The target is an outer membrane protein from Pedobacter that contains a beta-barrel domain, and the sequence here may cover only one domain.

Target: MNVLKKLICCLLMVVSINSSAQVAREKGKWGFLLKSNINFFQSSDQNIDVKTDLGWGLGHFYAKKFSNLIALDVEAQVNFERHTLSSKTSNMNLKLRDVNIAVPLKLKIRLYKELSLITGAEYLHVINKQKEELKLQNNNYLGLVGAGYAIKFKHFTGVPEISYRLGLNNALSTSPLHNYNLKRSAVTFGIKIM

Starting nanobody (VHH): QVKLQESGGGLVQPGESLTLSCAVSVRLTNNMFLGWYRQAPGKQREMVASIGPNGNTNYLDSVKGRFTVSRDNTKNTVKLQMNSLKPEDTAIYYCNALLLTKSDPESYWGQGTQVTVSS

Structure prediction before any mutation:
Amino acid sequence: MNVLKKLICCLLMVVSINSSAQVAREKGKWGFLLKSNINFFQSSDQNIDVKTDLGWGLGHFYAKKFSNLIALDVEAQVNFERHTLSSKTSNMNLKLRDVNIAVPLKLKIRLYKELSLITGAEYLHVINKQKEELKLQNNNYLGLVGAGYAIKFKHFTGVPEISYRLGLNNALSTSPLHNYNLKRSAVTFGIKIM
Amino acid sequence: QVKLQESGGGLVQPGESLTLSCAVSVRLTNNMFLGWYRQAPGKQREMVASIGPNGNTNYLDSVKGRFTVSRDNTKNTVKLQMNSLKPEDTAIYYCNALLLTKSDPESYWGQGTQVTVSS
């Protein structure tokens, strides 16, 4: 909670500073996105063999450029995700799936030409029914870092992005596995069209 | 395939103790998480206590320190020792087995046993 609040406050201050000085003339752009995820849980328990699984999602975003250096993206996504966890001692798998709504807030910092660094925070809400003995946390908070590259076409811009998304809270709510304090994480590849 | 039978429920006064027992029809293995859930009238079923194959336990905050879950692999039983019972502990208590498999996990439930703590 405290880390996410600090990140949000920093992003809001950057927006406020740039808005007052430079951005009155820049219009925001709307677009859509597709993404795929390589999902995994992070755990410190040596008896848990953390495996990857796949997810995908789609959504819309609003992008506003505040200067030649700074931009902000707000996204609204629906995601369909799978997760796998296995025990090293039993060679058995636990498979979970979720459908979620996610709202990332991404700060983009231009590094070189069309290349940008991405950092931000994400709120993620699980909306599908879960078995009560294997319940995923409904509300999830993630930090993210990544990079994006703008490719301009005649009538639109495509922006491939890659990011690491790191969960900040326990991924499981009420569960026999809650004590493992598993953190929701992913490597995400996406493409934005605007 | 896995059958669970709860026993030991009943009517008690506040402050008294009960021991619930759950007989499991198969050998308790290293792929089983076992637990107790309860459902009070008009409420959703909630996990009360669980015990994993390595013996790690997990408890609902409101029962922590009063309830103790244990498993006996030689008798294929899971027990819930309930001390210092309160009227708010009144519920149907269910035994659950969660089996990790090479595919989807399997979940099995007992029929439940009533625990009533009179005010």

The site spans a strand (Asn91 to Leu94), a loop (Lys131 to Lys135), and another loop running into a helix (Thr174 to Tyr180). Numbering is sequential along each chain, with no antibody scheme. The complexes are computer models, so every structure and binding outcome here is a prediction rather than a measurement.

Each mutant is compared with its parent, the best design so far, and replaces it only if it does better. Mutations are always in the nanobody.

## Mutant 1: p.Tyr59Phe + p.Pro105Phe

Tyr59 in CDR2 has no steady contact, while Pro105 in CDR3 rests on the target's Leu94 and Leu134. Following these mutations, the complex is predicted to be more stable, and this becomes the parent.

Phe59 only grazes Thr174. Phe105 lies against Lys131, Glu133 and Leu134, and the binder's Lys102 gains a backbone hydrogen bond with Asn93, though some framework packing is lost. The ring probably helps by covering the leucine and the charged residues' hydrocarbon stems, but its effect isn't isolated.

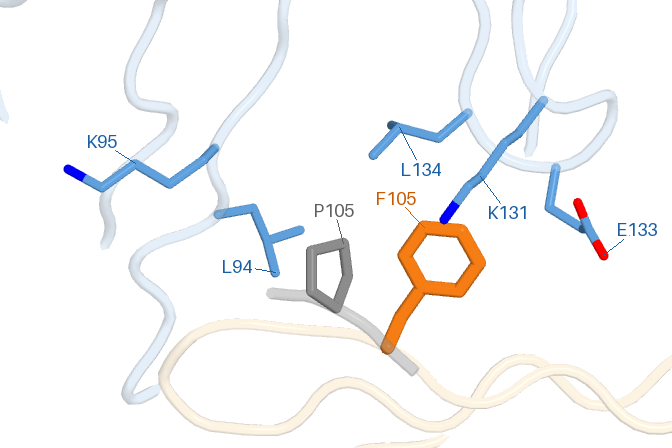
p.Pro105Phe near target Leu94, Lys131, Glu133 and Leu134, with the old side chain gray, the new one orange and target residues blue. Throughout, dashed lines are the polar contacts of just the one model drawn; the description keeps to bonds found in a majority of the models.

## Mutant 2: p.Phe33Tyr + p.Ser103Tyr

Phe33 in CDR1 sits on the target's Pro176 and Leu177, and Ser103 in CDR3 brushes Asn93 and Leu94. There is reason to expect that this pair makes binding neither stronger nor weaker, so the parent stays.

Tyr33 keeps the same partners, as suits a conserved ring. Tyr103 settles against Asn93 without evident benefit.

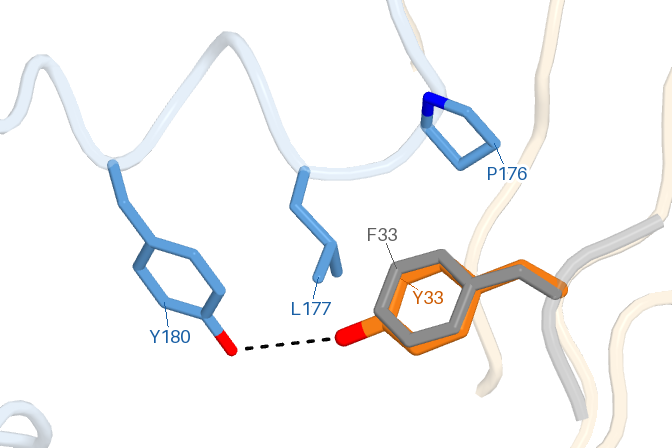
p.Phe33Tyr beside target Pro176, Leu177 and Tyr180.

## Mutant 3: p.Asn58Arg + p.Ser107Gly

Asn58 in CDR2 hydrogen-bonds to the target's Ser175 backbone and touches Asn179. Ser107 in CDR3 hydrogen-bonds to Glu133. Think of this pair as a large predicted downgrade to binding.

No reliable pose emerges. Glycine has no hydroxyl for Glu133, and arginine may be too long for the Asn58 spot.

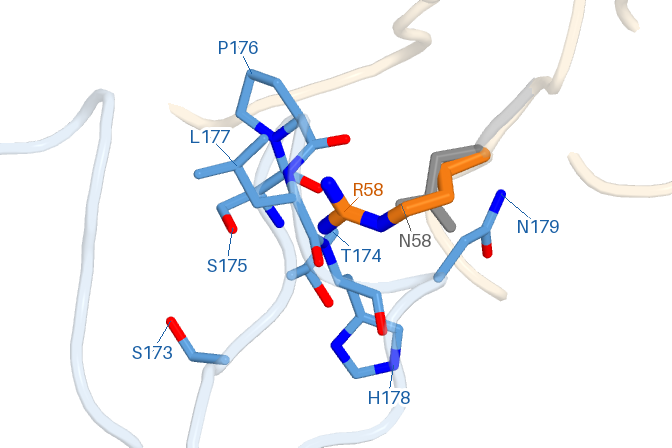
p.Asn58Arg laid onto the parent's pose, near target Ser175 and Asn179.

## Mutant 4: p.Lys102Ile + p.Phe105Ile

Lys102 pairs its backbone with the target's Asn93, and Phe105 covers Lys131, Glu133 and Leu134. Once both isoleucines are introduced, the nanobody is expected to be a much weaker binder.

Its placement is too uncertain to read contacts. Isoleucine is hydrophobic but lacks a flat face, which may matter at 105.

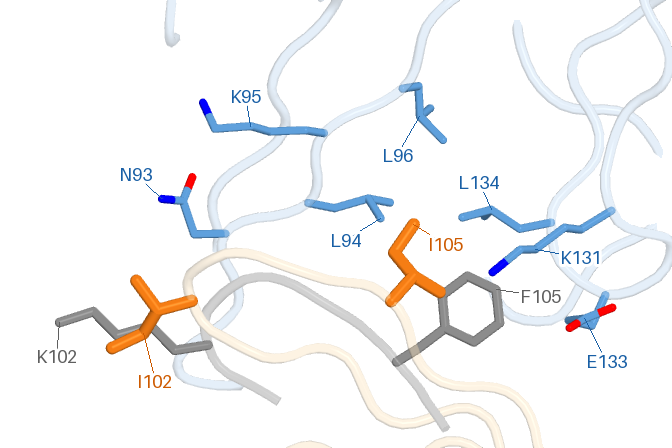
p.Lys102Ile + p.Phe105Ile near target Asn93, Lys131, Glu133 and Leu134.

## Mutant 5: p.Leu98Met + p.Ser103Tyr

Leu98 in CDR3 touches the target's Glu133 and Pro176, while Ser103 skims the strand. Following these mutations, the modelled complex is more stable, and both carry forward.

Met98 keeps leucine's partners, and Tyr103 rests on Asn93. Flexible methionine may fit better between the two target loops. It is the likelier contributor, since Tyr103 brought no net gain in mutant 2, but neither is tested alone.

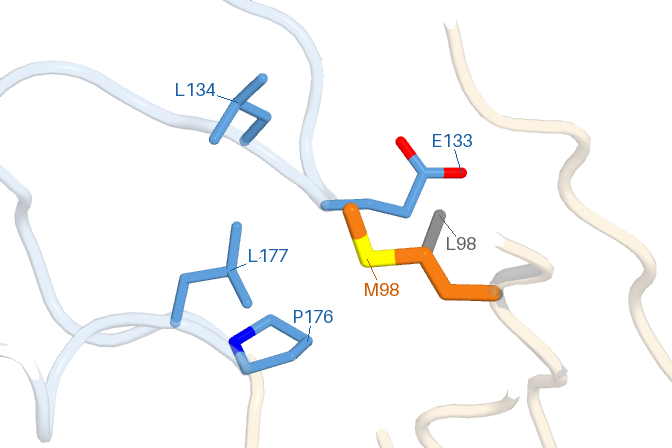
p.Leu98Met beside target Glu133, Leu134, Pro176 and Leu177.

## Mutant 6: p.Phe33Tyr + p.Thr101Arg

Phe33 lies on the target's Pro176 and Leu177, and Thr101 in CDR3 grazes Asn91, Met92 and Leu94. There is reason to expect that this pair makes binding stronger, and it becomes the parent.

Both new residues keep essentially the old contacts, so these don't explain the gain.

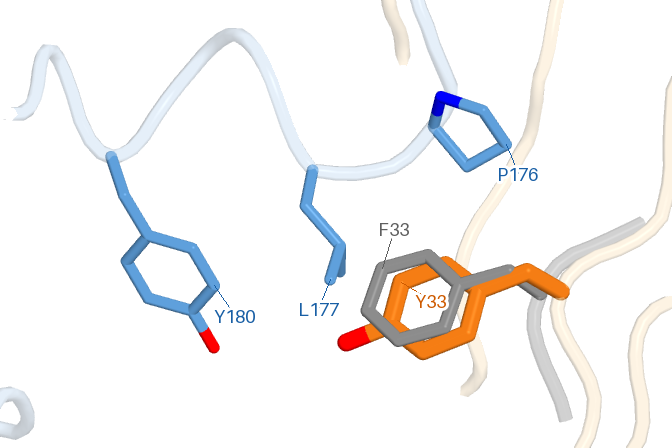
p.Phe33Tyr near target Pro176, Leu177 and Tyr180.

## Mutant 7: p.Asn58Asp + p.Phe105Asn

Asn58 bonds to the target's Ser175 backbone and now touches His178 as well as Asn179. Phe105 covers Lys131, Glu133 and Leu134. Think of this pair as a major downgrade to predicted binding.

The model finds no convincing pose. Aspartate cannot donate a hydrogen bond as asparagine does, and a small amide at 105 probably replaces the ring poorly.

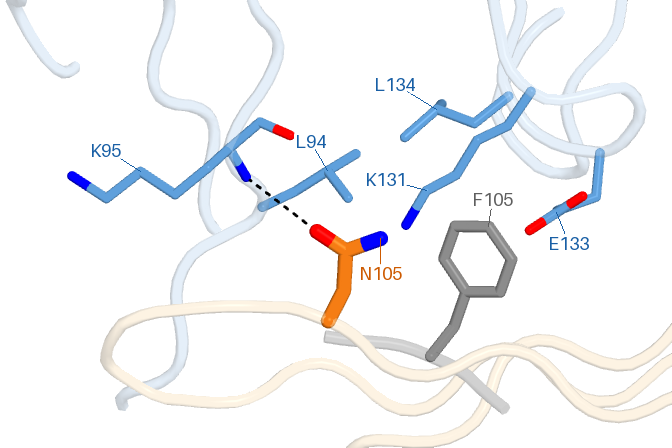
p.Phe105Asn near target Lys131, Glu133 and Leu134.

## Mutant 8: p.Asn58Asp + p.Ser107Tyr

Asn58 and Ser107 hydrogen-bond to the target's Ser175 backbone and Glu133, respectively. Once these mutations are introduced, the nanobody becomes a far weaker binder in the prediction.

Again the pose is unresolved. Tyrosine keeps a hydroxyl but probably holds it too far out, and Asp58 could also be responsible.

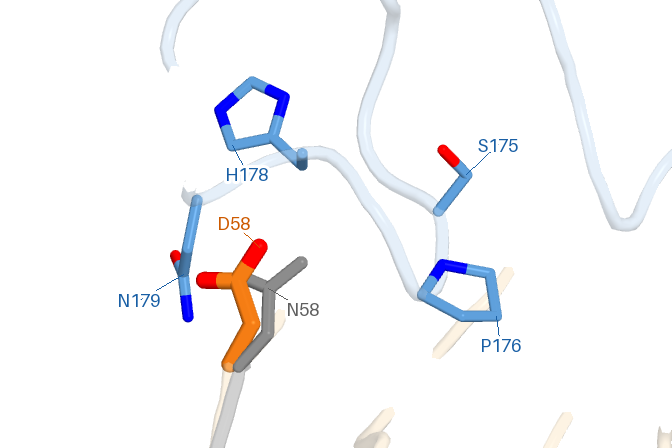
p.Asn58Asp laid onto the parent's pose, near target Ser175, His178 and Asn179.

## Mutant 9: p.Leu100Tyr + p.Tyr103His

Leu100 in CDR3 nestles against the target's Met92 and Leu94, and Tyr103 against Asn93. Following these mutations, the computed complex is much less stable.

Tyr100 also reaches Asn91, and His103 makes a backbone hydrogen bond with Lys95. Other polar contacts appear, but the binder's Thr57 loses its bond to Asn179 and its framework packing on Glu132 goes. The larger side chain at 100 may nudge the binder out of place.

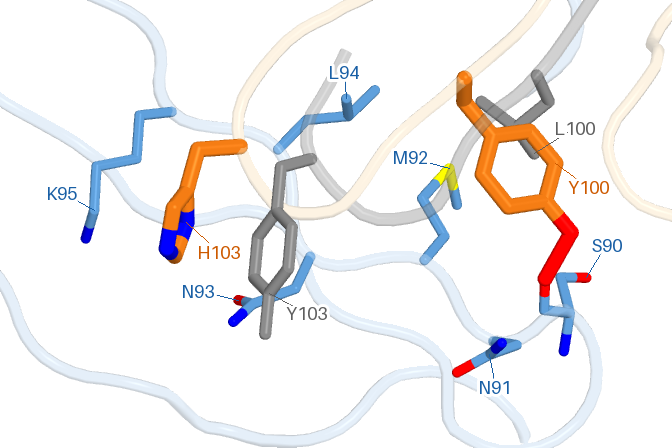
p.Leu100Tyr + p.Tyr103His along target Ser90 to Lys95.

## Mutant 10: p.Arg101Thr + p.Phe105Pro

Both positions revert to their starting residues. Arg101 only skims the target strand, whereas Phe105 covers Lys131, Glu133 and Leu134. There is reason to expect that this makes binding much weaker.

Thr101 has no steady contact, and Pro105 makes just a backbone hydrogen bond to Lys131. The pose shifts and the binder's Thr57 lets go of Asn179, suggesting that the ring helps seat the nanobody.

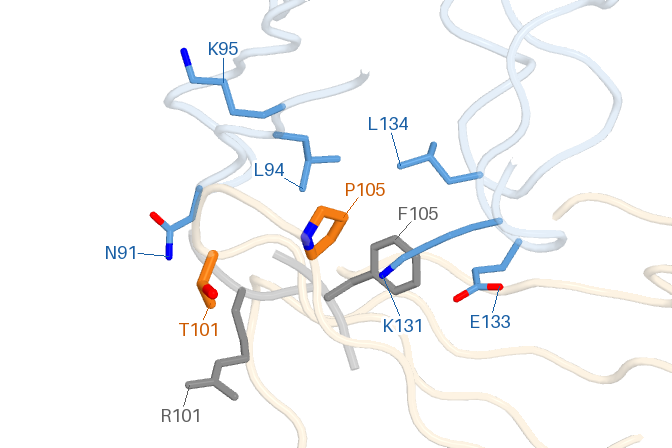
p.Arg101Thr + p.Phe105Pro near target Asn91, Leu94, Lys131 and Leu134.

## Mutant 11: p.Met98Leu + p.Phe105Ala

Met98 touches the target's Glu133 and Pro176, and Phe105 the loop from Lys131 to Leu134. Think of this pair as a steep predicted downgrade.

Leu98 keeps the same partners, but Ala105 touches only Leu94. A methyl group presumably cannot cover the loop.

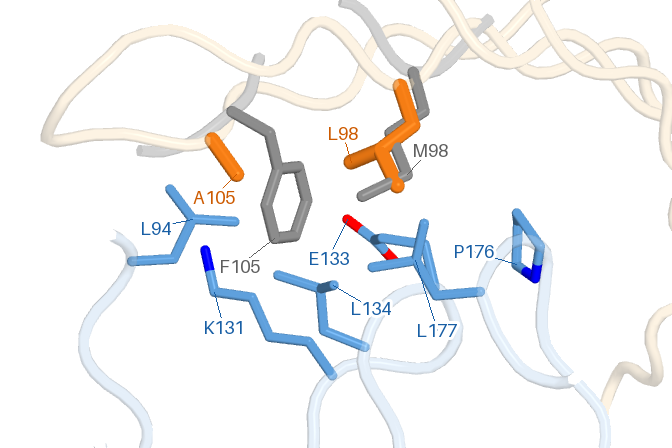
p.Met98Leu + p.Phe105Ala near target Leu94, Glu133, Leu134 and Pro176.

## Mutant 12: p.Asn58Trp + p.Tyr103Thr

Asn58 engages the target's Ser175, His178 and Asn179, while Tyr103 leans on Asn93. Once these mutations are introduced, expect a much weaker binder.

Trp58 retains only His178, and Thr103 brushes the strand. The binder's Met98 also loses Glu133. A bulky ring seems ill-suited to the polar spot at 58.

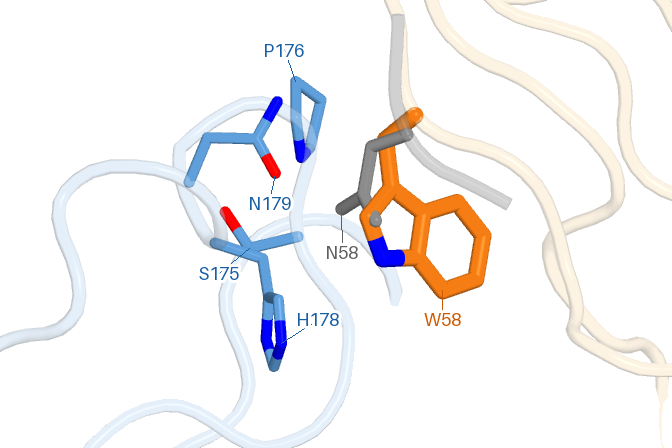
p.Asn58Trp beside target Ser175, His178 and Asn179.

## Mutant 13: p.Tyr33Gln + p.Lys102Asn

Tyr33 covers the target's Pro176 and Leu177, and Lys102 pairs backbones with Asn93. Following these mutations, the complex is predicted to be less stable.

Gln33 keeps Pro176 but loses Leu177. Asn102 still hydrogen-bonds to Asn93, though no longer backbone to backbone. Either change could account for the drop.

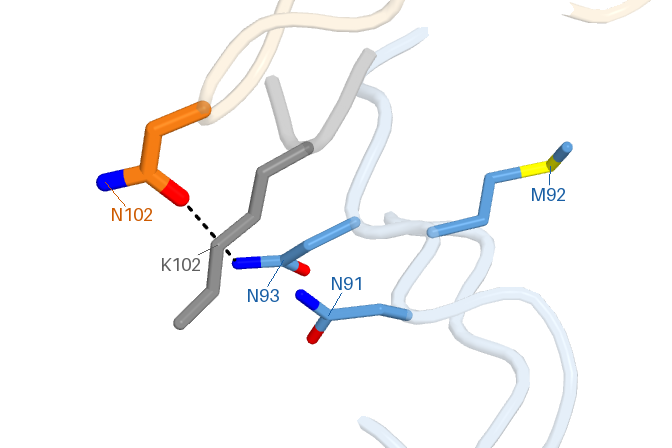
p.Lys102Asn beside target Asn91, Met92 and Asn93.

## Mutant 14: p.Leu100Asn + p.Phe105Arg

Leu100 sits on the target's Met92 and Leu94, and Phe105 on Lys131, Glu133 and Leu134. There is reason to expect that this pair makes binding far weaker.

No dependable pose results. Both mutations put polar groups where hydrophobic side chains packed, and nearby Glu133 apparently isn't enough to make arginine pay off.

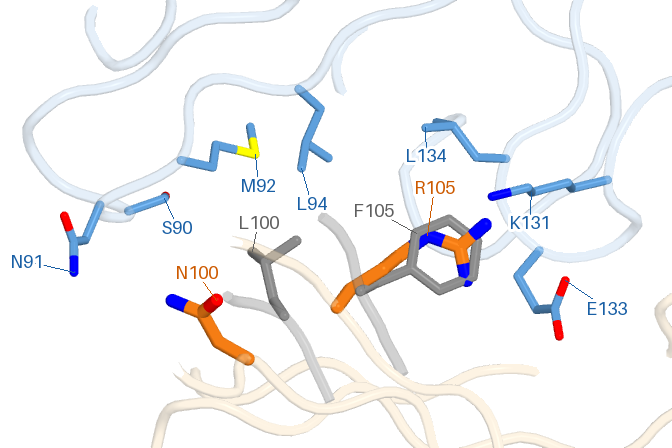
p.Leu100Asn + p.Phe105Arg laid onto the parent's pose, near target Met92, Leu94, Glu133 and Leu134.

## Mutant 15: p.Tyr33Asn + p.Tyr103Thr

Tyr33 rests on the target's Pro176 and Leu177, and Tyr103 on Asn93. Think of this pair as a predicted downgrade.

Thr103 hardly touches the strand. Asn33, like glutamine before it, loses Leu177, which suggests that this hydrophobic patch prefers a ring.

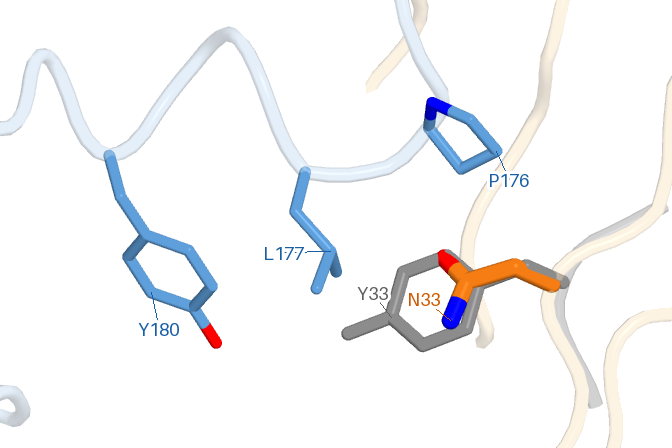
p.Tyr33Asn near target Pro176, Leu177 and Tyr180.

## Mutant 16: p.Asn58Thr + p.Tyr103Ser

Asn58 hydrogen-bonds to the target's Ser175 backbone, and Tyr103 touches Asn93. Once these mutations are introduced, the modelled binder is neither tighter nor weaker, so the parent stays.

Thr58 keeps His178 and hydrogen-bonds to Asn179 instead, so another small, neutral polar residue can apparently serve. Ser103 makes only glancing contact, hinting that the ring there is dispensable.

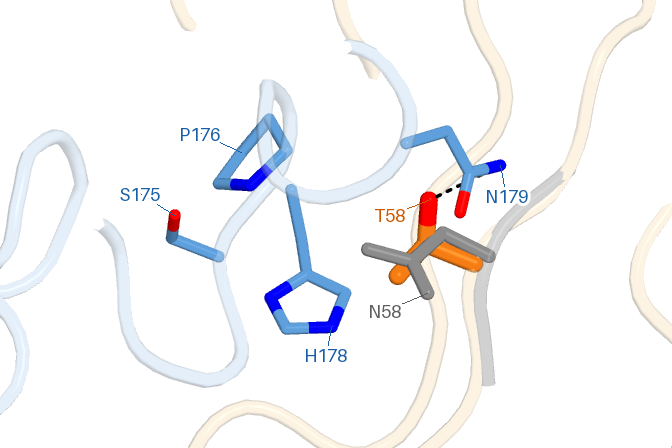
p.Asn58Thr beside target Ser175, His178 and Asn179.

## Mutant 17: p.Met98Leu + p.Tyr103Asp

Met98 lies between the target's Glu133 and Pro176, and Tyr103 against Asn93. Following these mutations, the predicted complex is much less stable.

Leu98 keeps those partners and Asp103 hydrogen-bonds to Asn93, but the binder's Tyr37 and Arg45 stop packing on Glu132. Losing methionine and placing a charge beside the binder's own Asp104 could both contribute.

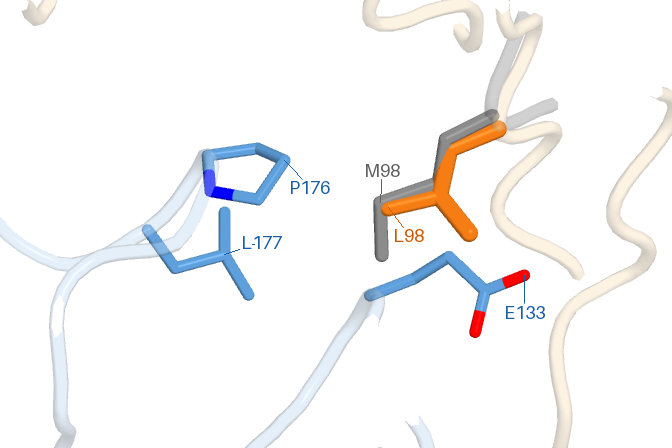
p.Met98Leu beside target Glu133, Pro176 and Leu177.

## Mutant 18: p.Lys102Asn + p.Asp104Lys

Lys102 pairs backbones with the target's Asn93, and Asp104 in CDR3 grazes Leu94. There is reason to expect that this pair makes binding much weaker.

Both new residues only brush the strand, and the backbone bond is gone. That loss may loosen CDR3. Lys104 might also be repelled by the target's Lys131, with which Asp104 forms a salt bridge in mutants 9 and 13.

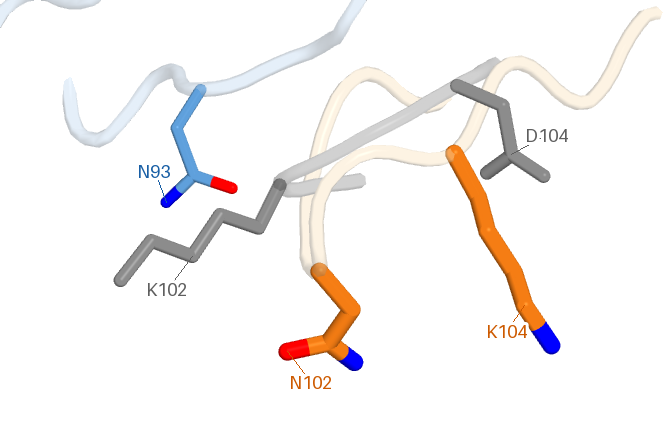
p.Lys102Asn + p.Asp104Lys near target Asn93, with the parent laid onto the new pose.

## The overall best

The best design is mutant 6, carrying p.Phe33Tyr + p.Tyr59Phe + p.Leu98Met + p.Thr101Arg + p.Tyr103 in place of the starting Ser103 and Phe105 in place of Pro105. Its predicted binding is far better than the starting nanobody's, with moderate confidence in the modelled interface.

Final nanobody: QVKLQESGGGLVQPGESLTLSCAVSVRLTNNMYLGWYRQAPGKQREMVASIGPNGNTNFLDSVKGRFTVSRDNTKNTVKLQMNSLKPEDTAIYYCNAMLLRKYDFESYWGQGTQVTVSS

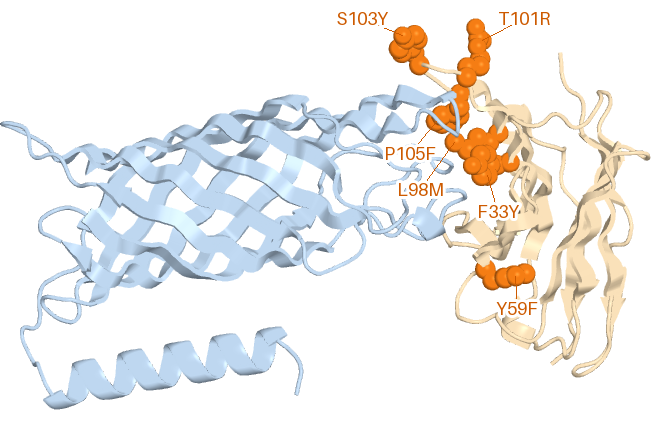
The final complex, with the target pale blue, the binder pale orange and side chains that differ from the start as orange spheres.

## What this target wants

With every mutation tested in a pair, individual preferences are inferences. The predictions most consistently favor phenylalanine at binder position 105, against the target's Lys131, Glu133 and Leu134. They also favor an aromatic ring at 33 over Pro176 and Leu177, methionine at 98 between the loops, and leucine at 100 on Met92 and Leu94.

For polar contacts, they favor asparagine or threonine at binder position 58, serine at 107 for Glu133, and Lys102 with its backbone paired to Asn93. Framework Arg45 forms a salt bridge with Glu132, although it is never varied. Position 103 accepts serine or tyrosine.

The predictions argue against losing the rings at 33 and 105, putting bulk or charge at 58, and gaining new hydrogen bonds at the expense of established packing.